Substitutions in a minibinder against a Rhodobacterales DUF995 protein

The target was a DUF995 domain-containing protein from Rhodobacterales.

Target sequence: MKLISAVSLFLLSTLPGMASEPLGQKGFHELTKGRTFTFSLNGEFYGAETYLSGNRVIWQRQSGECLPGHWYAQGKHICFIYENQPDPVCWEVYAEENGLRVVSTSGTATELEELSRDAAPLACHQEYLGS

Starting binder: QSEAEEIREFKKWFVRQLDRLLRYGKKMSIEDKMNFLDALMGMVEDELKRFPNNEEAQKELNELKKEAEEARKEIKKQ

This is the structural model for those sequences.
Amino acid sequence: MKLISAVSLFLLSTLPGMASEPLGQKGFHELTKGRTFTFSLNGEFYGAETYLSGNRVIWQRQSGECLPGHWYAQGKHICFIYENQPDPVCWEVYAEENGLRVVSTSGTATELEELSRDAAPLACHQEYLGS
Amino acid sequence: QSEAEEIREFKKWFVRQLDRLLRYGKKMSIEDKMNFLDALMGMVEDELKRFPNNEEAQKELNELKKEAEEARKEIKKQ
């Protein structure tokens, strides 16, 4: 007679696991530091972001304009402040098999998808390093 | 844009962000307020590095740092 543990059966039947949690501060920092990401909105290039030391970022808009900024964690969101932008921009950031998916916390739920994480540093990068 | 114009616009923006934190940060945890304030301080530190030989910019940006440190003290009292 081989014993079958009832505990094992209950543990398997009680696991919720349908959706992953968004990235927090540590996971986001480790994934992004030293990289340049490009993002799409509905399949079209939307912008690129370079991640530097100390949570520093440089965002390049579709127009080519570059905005220096910083990111920070707020609750389960990753938020960004940029020069000359009146409001912080916050995202739920999901690490998926094919790249990041980021969902704005605004009412319209803007969703961006990663196009690349190993893009070349932005041309405006040097202007903001103080060299 | 001249360095003076860039610093003037940065000061306006920075003061607005700090004011937002102090007026509308009631719903934020102390940790979230500190994270936002640390990001603002990082912005000032970056501006200081951009204008290392501009004496007026250094003076004005360091005044913003002092304002941010005062805000940090107020938040810690909560």

All structures and binding effects here are computed estimates, and only experiments could confirm them.

Step 1. Four binder substitutions, W to Q at position 13, R to N at 20, D to Y at 32 and G to T at 42, ranked far lower than the starting design. The variant could not be placed reliably on the target. Originally, W13 in helix 1 had covered the target's I81 through N84, and R20 had formed a salt bridge with its D87. In helix 2, D32 and the G42 backbone had hydrogen-bonded to target G75 and H70, respectively. No single change could be blamed.

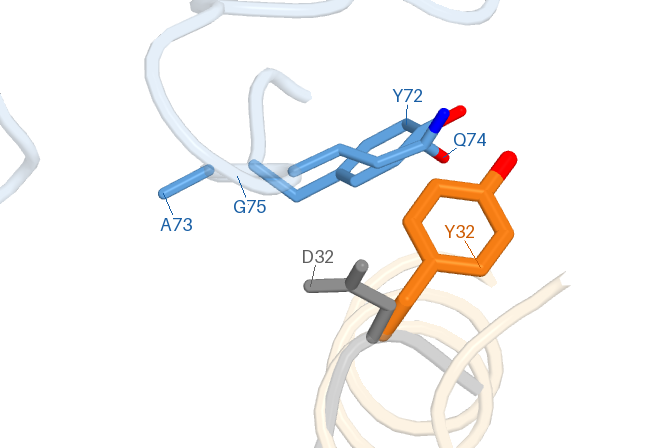
D to Y at 32, laid onto the earlier pose near target Y72 through G75, with the old side chain gray, the new one orange and target residues blue. The close-ups each come from a single predicted structure, whose polar contacts are dashed; the discussion ignores those that don't recur across predictions.

Step 2. Changing F to D at position 10, R to K at 20, F to L at 36 and M to Y at 43 was predicted to be strongly deleterious. No dependable binding mode emerged. F36 and M43 in helix 2 had shared the target's hydrophobic I81, while F10 had leaned on its E83, where an aspartate would probably meet repulsion.

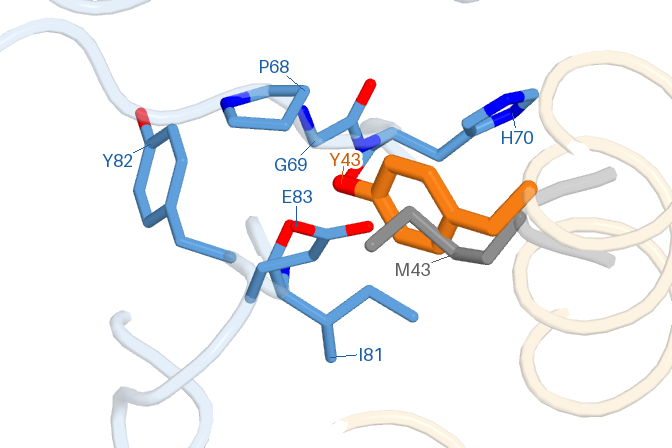
M to Y at 43, laid onto the earlier pose beside target H70, I81 and E83.

Step 3. Replacing N with D at position 35, L with E at 40, D with Y at 46 and R with Y at 50, all in helix 2, gave a large predicted loss. The complex became uncertain. The set put a charge where L40 had met target I81, and removed the salt bridges from D46 to target R56 and from R50 to target E127.

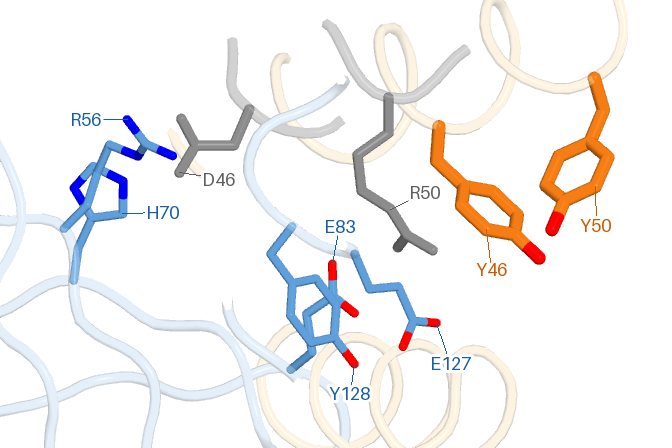
D to Y at 46 and R to Y at 50, laid onto the earlier pose near target R56, E127 and Y128.

Step 4. With F to V at position 10, D to N at 19, M to W at 28 and M to V at 43, the binder ranked much lower. Its placement was unresolved. D19 had lacked a stable partner and M28, in a loop, had only grazed target Q74, so shrinking F10 and M43, both against target E83, seemed the likelier cause.

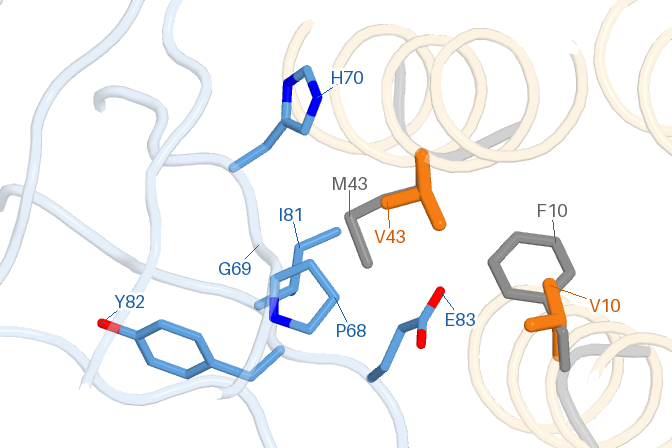
M to V at 43 and F to V at 10, laid onto the earlier pose near target H70, I81 and E83.

Step 5. E to L at position 47 was predicted to be beneficial and became the incumbent. This helix 2 glutamate had sat close to the target's E83. Leucine only brushed that residue, so the gain probably came from relieving repulsion. It came even though binder E6 moved near E83, and binder F10, W13 and F36 lost their packing on target E83, N84 and I81, respectively.

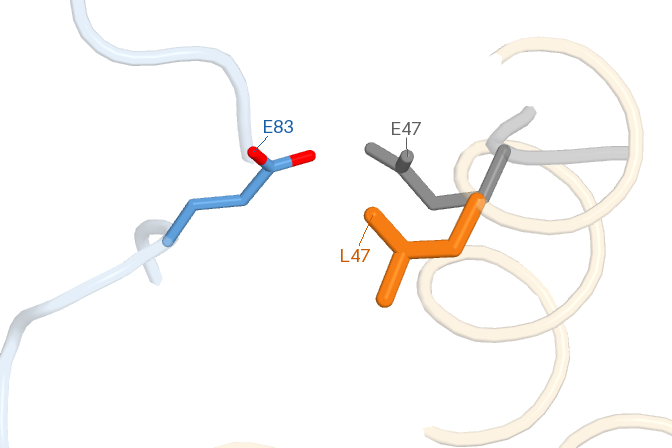
E to L at 47, beside target E83.

Step 6. M to W at position 28 with F to M at 36 produced a large predicted loss. The binder shifted: W28 grazed target P86 and D87 instead of Q74, and M36 rested on target I81, whereas F36 had rested on Y72. Binder R20 also lost its salt bridge to D87. The shift may have been the cost, but neither substitution was isolated.

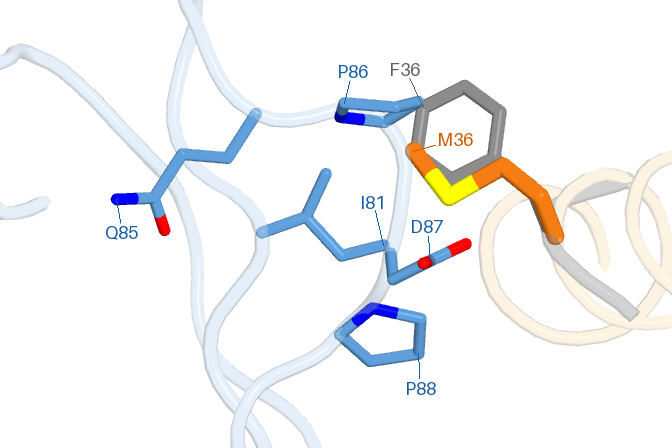
F to M at 36, with the old binder laid onto the new pose near target I81, P86 and P88.

Step 7. The combination of F to Y at position 36, G to S at 42, M to T at 43 and D to Q at 46 ranked far below the incumbent. The binder docked differently. Y36 moved from target Y72 to H70 and I81, and positions 42 and 46 lost their hydrogen bonds to H70. Small, polar T43 made one instead, apparently a poor exchange for methionine's broad packing.

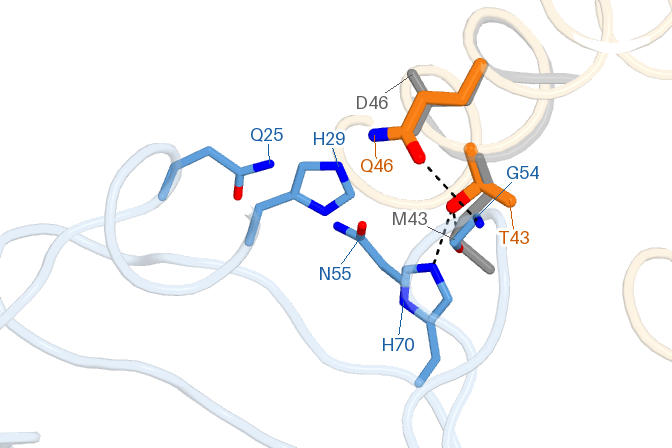
M to T at 43 and D to Q at 46, with the old binder laid onto the new pose near target Q25, N55 and H70.

Step 8. On its own, M to V at position 43 was predicted to be strongly deleterious. Methionine had spanned the target's H70, I81, Y82 and E83, while valine kept only H70. In this setting, the short, branched side chain seemed unable to reach across the patch.

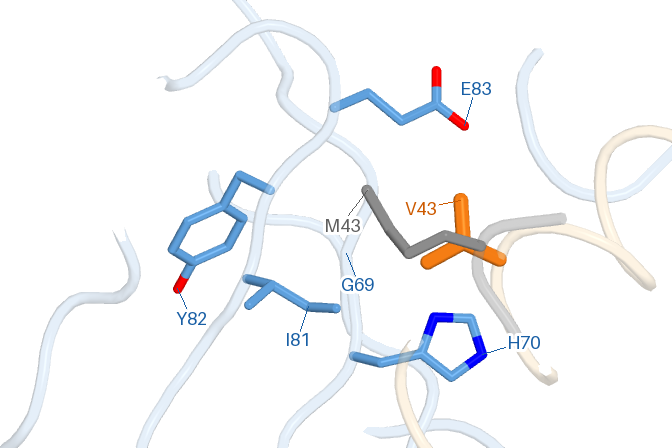
M to V at 43, near target H70, I81, Y82 and E83.

Step 9. R to E at position 16, D to T at 32, F to M at 36 and A to D at 39 together ranked far lower. The modelled arrangement was unreliable. R16 had lacked a stable partner, but D32 had hydrogen-bonded to the target's G75 backbone. A39 had nestled against target Y72 and I81, where burying a charge was plausibly expensive.

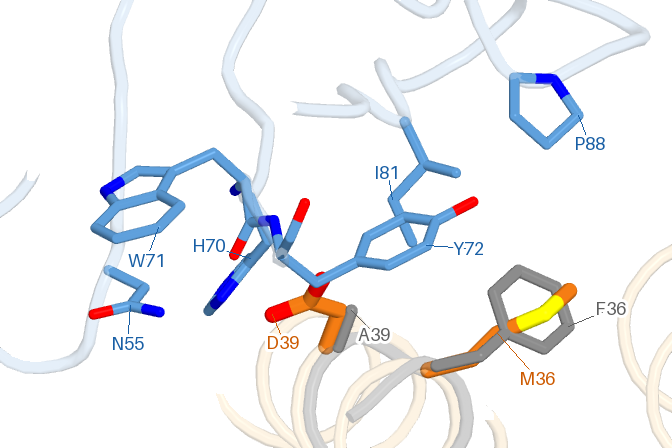
A to D at 39 and F to M at 36, laid onto the earlier pose near target H70, Y72 and I81.

Step 10. R to S at position 16 with F to M at 36 brought a predicted gain, and both joined L47 in the incumbent. Position 16 stayed clear of the target, and M36 packed on target Y72 as phenylalanine had. Elsewhere, binder E9 gained packing on target N84 and W13 on Y82 and E83, while G42 lost its hydrogen bond to H70. Helix 1 may have settled more closely, though neither substitution could be credited alone.

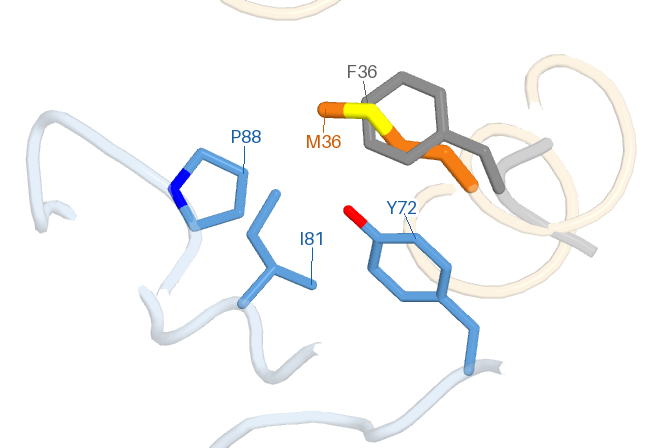
F to M at 36, near target Y72, I81 and P88.

Step 11. M to V at position 43, made on this new incumbent, ranked far lower. Valine again held only target H70, and the helix 1 packing just gained disappeared. Binder G42 recovered its hydrogen bond, but D46 came close to the like charge of target E83. The effect thus seemed to spread across both helices.

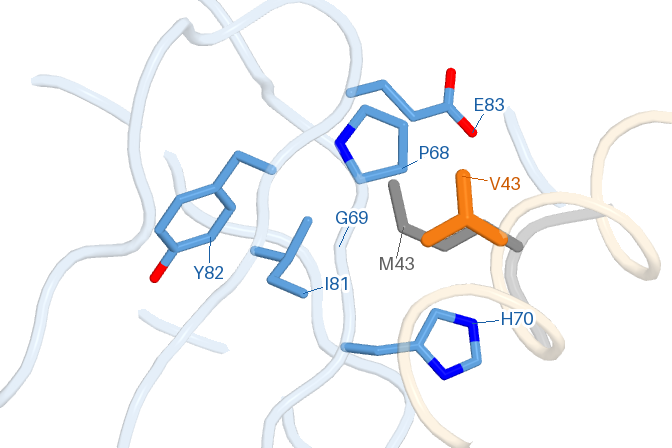
M to V at 43, with target H70 and I81 through E83.

Step 12. E to N at position 9 with W to Y at 13 was a large predicted loss. No convincing complex formed in the model. E9 had packed on target N84, while W13 had covered I81 through N84 and hydrogen-bonded to the Q85 backbone. Tyrosine's smaller ring probably could not reproduce both roles, although N9 may have contributed.

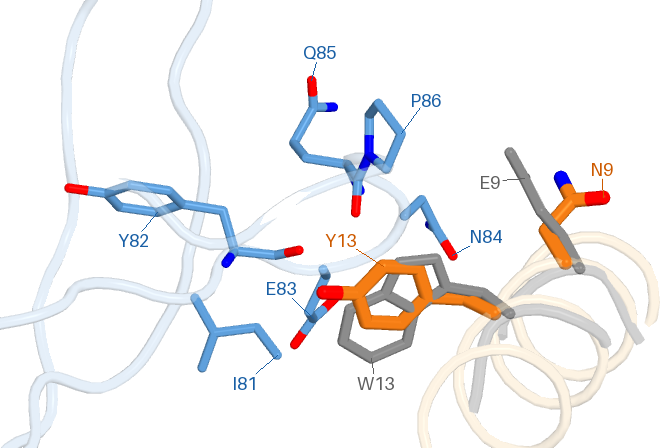
W to Y at 13 and E to N at 9, laid onto the earlier pose along target I81 through P86.

Step 13. N to V at position 35 was predicted to be deleterious. Valine kept the packing on target Y72 but could not replace the amide's hydrogen bond to the A73 backbone. Binder D32 also traded its bond to target G75 for one to Q74, and M36 picked up target P88. The exposed backbone here appeared to need a polar partner.

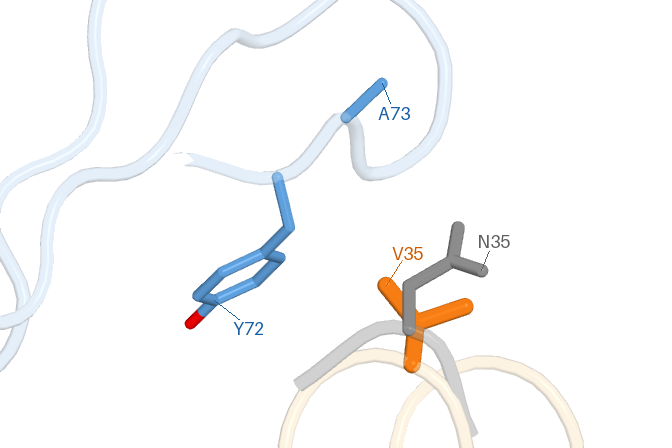
N to V at 35, beside target Y72 and A73.

Step 14. W to H at position 13 with G to Q at 42 ranked much lower. The binding mode was uncertain. Histidine offered far less surface than tryptophan to the target's I81 through N84, and glutamine added bulk where glycine had skimmed target H70. Either could have been responsible.

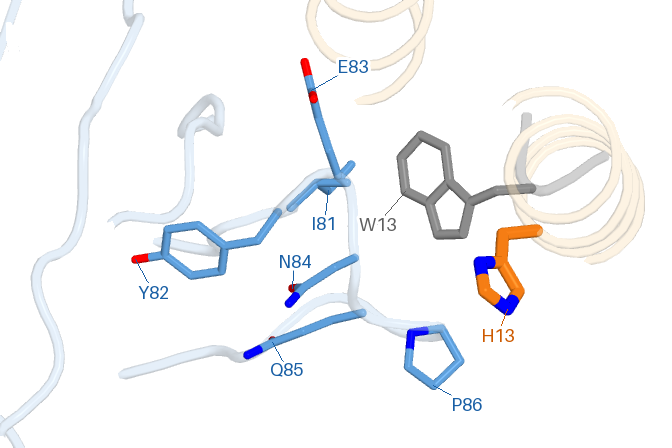
W to H at 13, near target I81 through P86.

Step 15. E to P at position 55 was predicted to be neutral and was not kept. Neither residue engaged the target from this site in helix 3. Proline often disrupts helices, but is more easily tolerated near their start, as it may have been here.

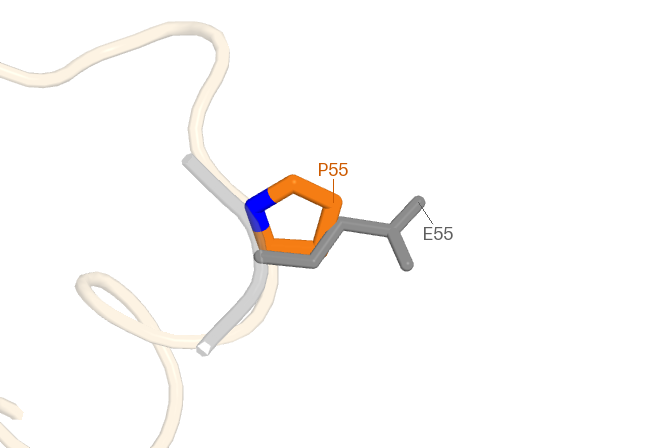
E to P at 55, with no target residue close enough to draw.

Step 16. Pairing E to R at position 9 with M to V at 43 gave a large predicted loss. R9 only grazed target N84, where glutamate had packed, and V43 reached target H70 and E83 but missed I81 and Y82. Binder W13 lost target Y82, and D46 left R56 and approached E83. Valine alone had already been costly, so arginine's share was unclear.

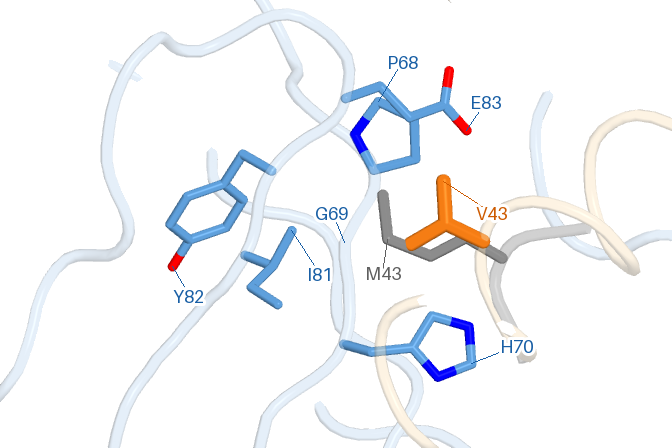
M to V at 43, near target H70, I81 and E83.

Step 17. R to F at position 50 was predicted to be strongly deleterious. In the incumbent, R50 packed on target Y128 and formed a salt bridge with E83, rather than its original partner E127. Phenylalanine kept only the packing, suggesting that the positive charge mattered.

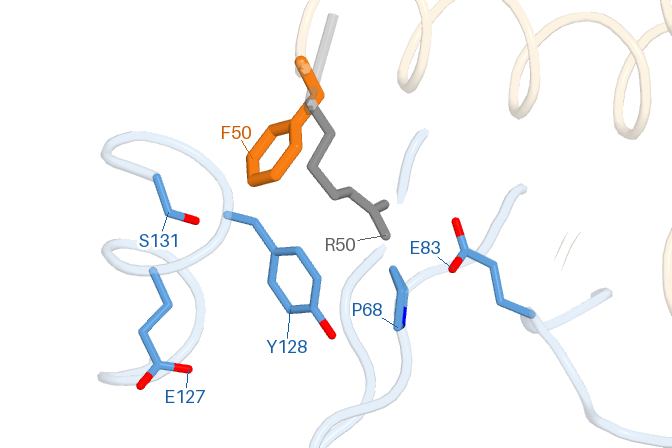
R to F at 50, near target E83, E127 and Y128.

Step 18. R to Y at position 20, L to F at 21, M to W at 28 and M to V at 43 ranked higher, and all four entered the incumbent. Y20 gave up arginine's salt bridge and hydrogen bond for packing on target D87 and P88, W28 packed on target Q74, and F21 made no lasting contact. Binder W13 gained a hydrogen bond to the target's Y82 backbone and G42 regained its bond to H70, although Q17 lost its bond to P86 and D46 neared E83. This time V43 reached I81 as well as H70 and E83. The new aromatics may have seated the binder so that valine sufficed, but their contributions were not separated.

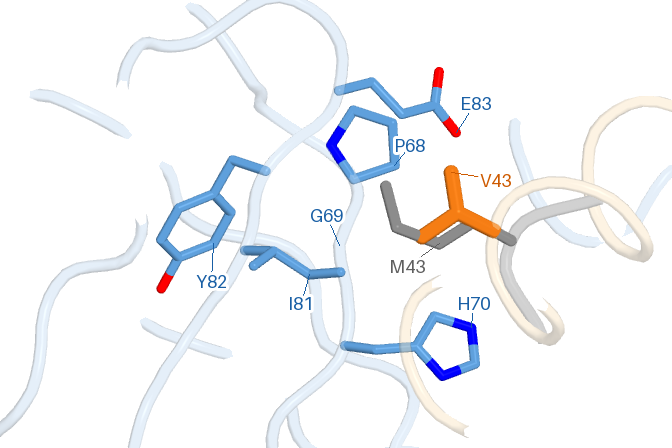
M to V at 43, among target H70, I81, Y82 and E83.

Step 19. A to Q at position 39 ranked far lower. The variant had no trustworthy placement. Alanine's methyl group had fitted against target Y72 and I81, and a long polar side chain probably kept helix 2 from lying against them.

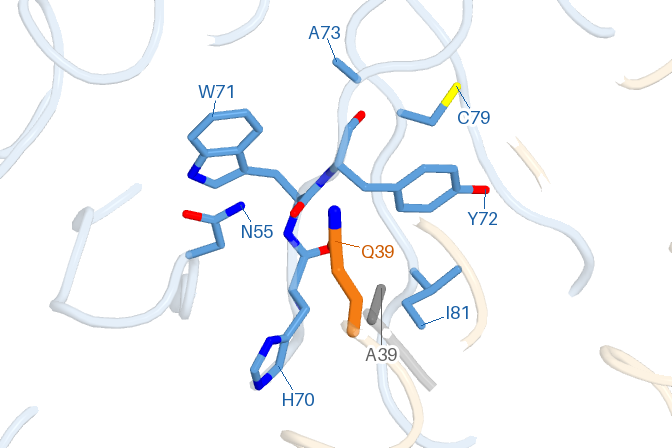
A to Q at 39, laid onto the earlier pose near target H70, Y72 and I81.

The best design came from step 18 and carried S16, Y20, F21, W28, M36, V43 and L47. It ranked far higher than the start, with a confidently predicted interface.

Final binder: QSEAEEIREFKKWFVSQLDYFLRYGKKWSIEDKMNMLDALMGVVEDLLKRFPNNEEAQKELNELKKEAEEARKEIKKQ

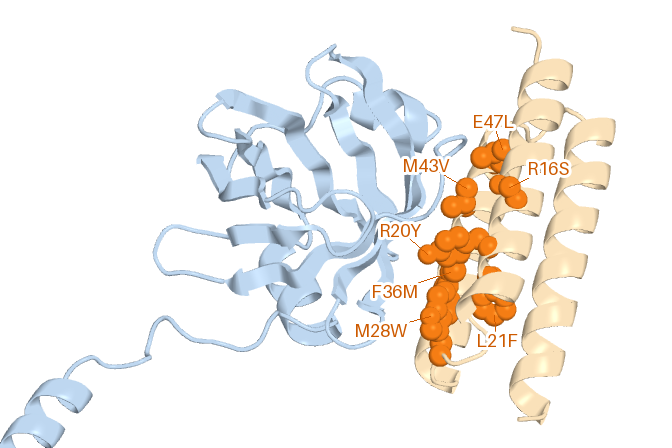
The whole final complex, with the target pale blue, the binder pale orange and side chains that differ from the start as orange spheres.

The predictions favored a binder that covered the target's H70, Y72 and I81 with a mostly nonpolar helix face: small A39, flanked by M36, L40 and a hydrophobic residue at 43 that reached I81. Valine served there only alongside Y20, F21 and W28, and was otherwise much worse than methionine. W13 lay along the target's I81 through Q85, and every variant replacing it ranked far lower, though always with other changes present.

Around this core, the models favored hydrogen bonds to the target backbone from binder N35 and probably D32, with G42 and D46 meeting target H70. Near target E83, they preferred leucine to glutamate at binder position 47 and a positive charge at 50. Aromatics at 20 and 28, against target P88 and Q74, were supported only as part of a set. The clearest things to avoid were a long polar residue at 39, an acid at 47, loss of the amide at 35 or the charge at 50, and shortening position 43 on its own.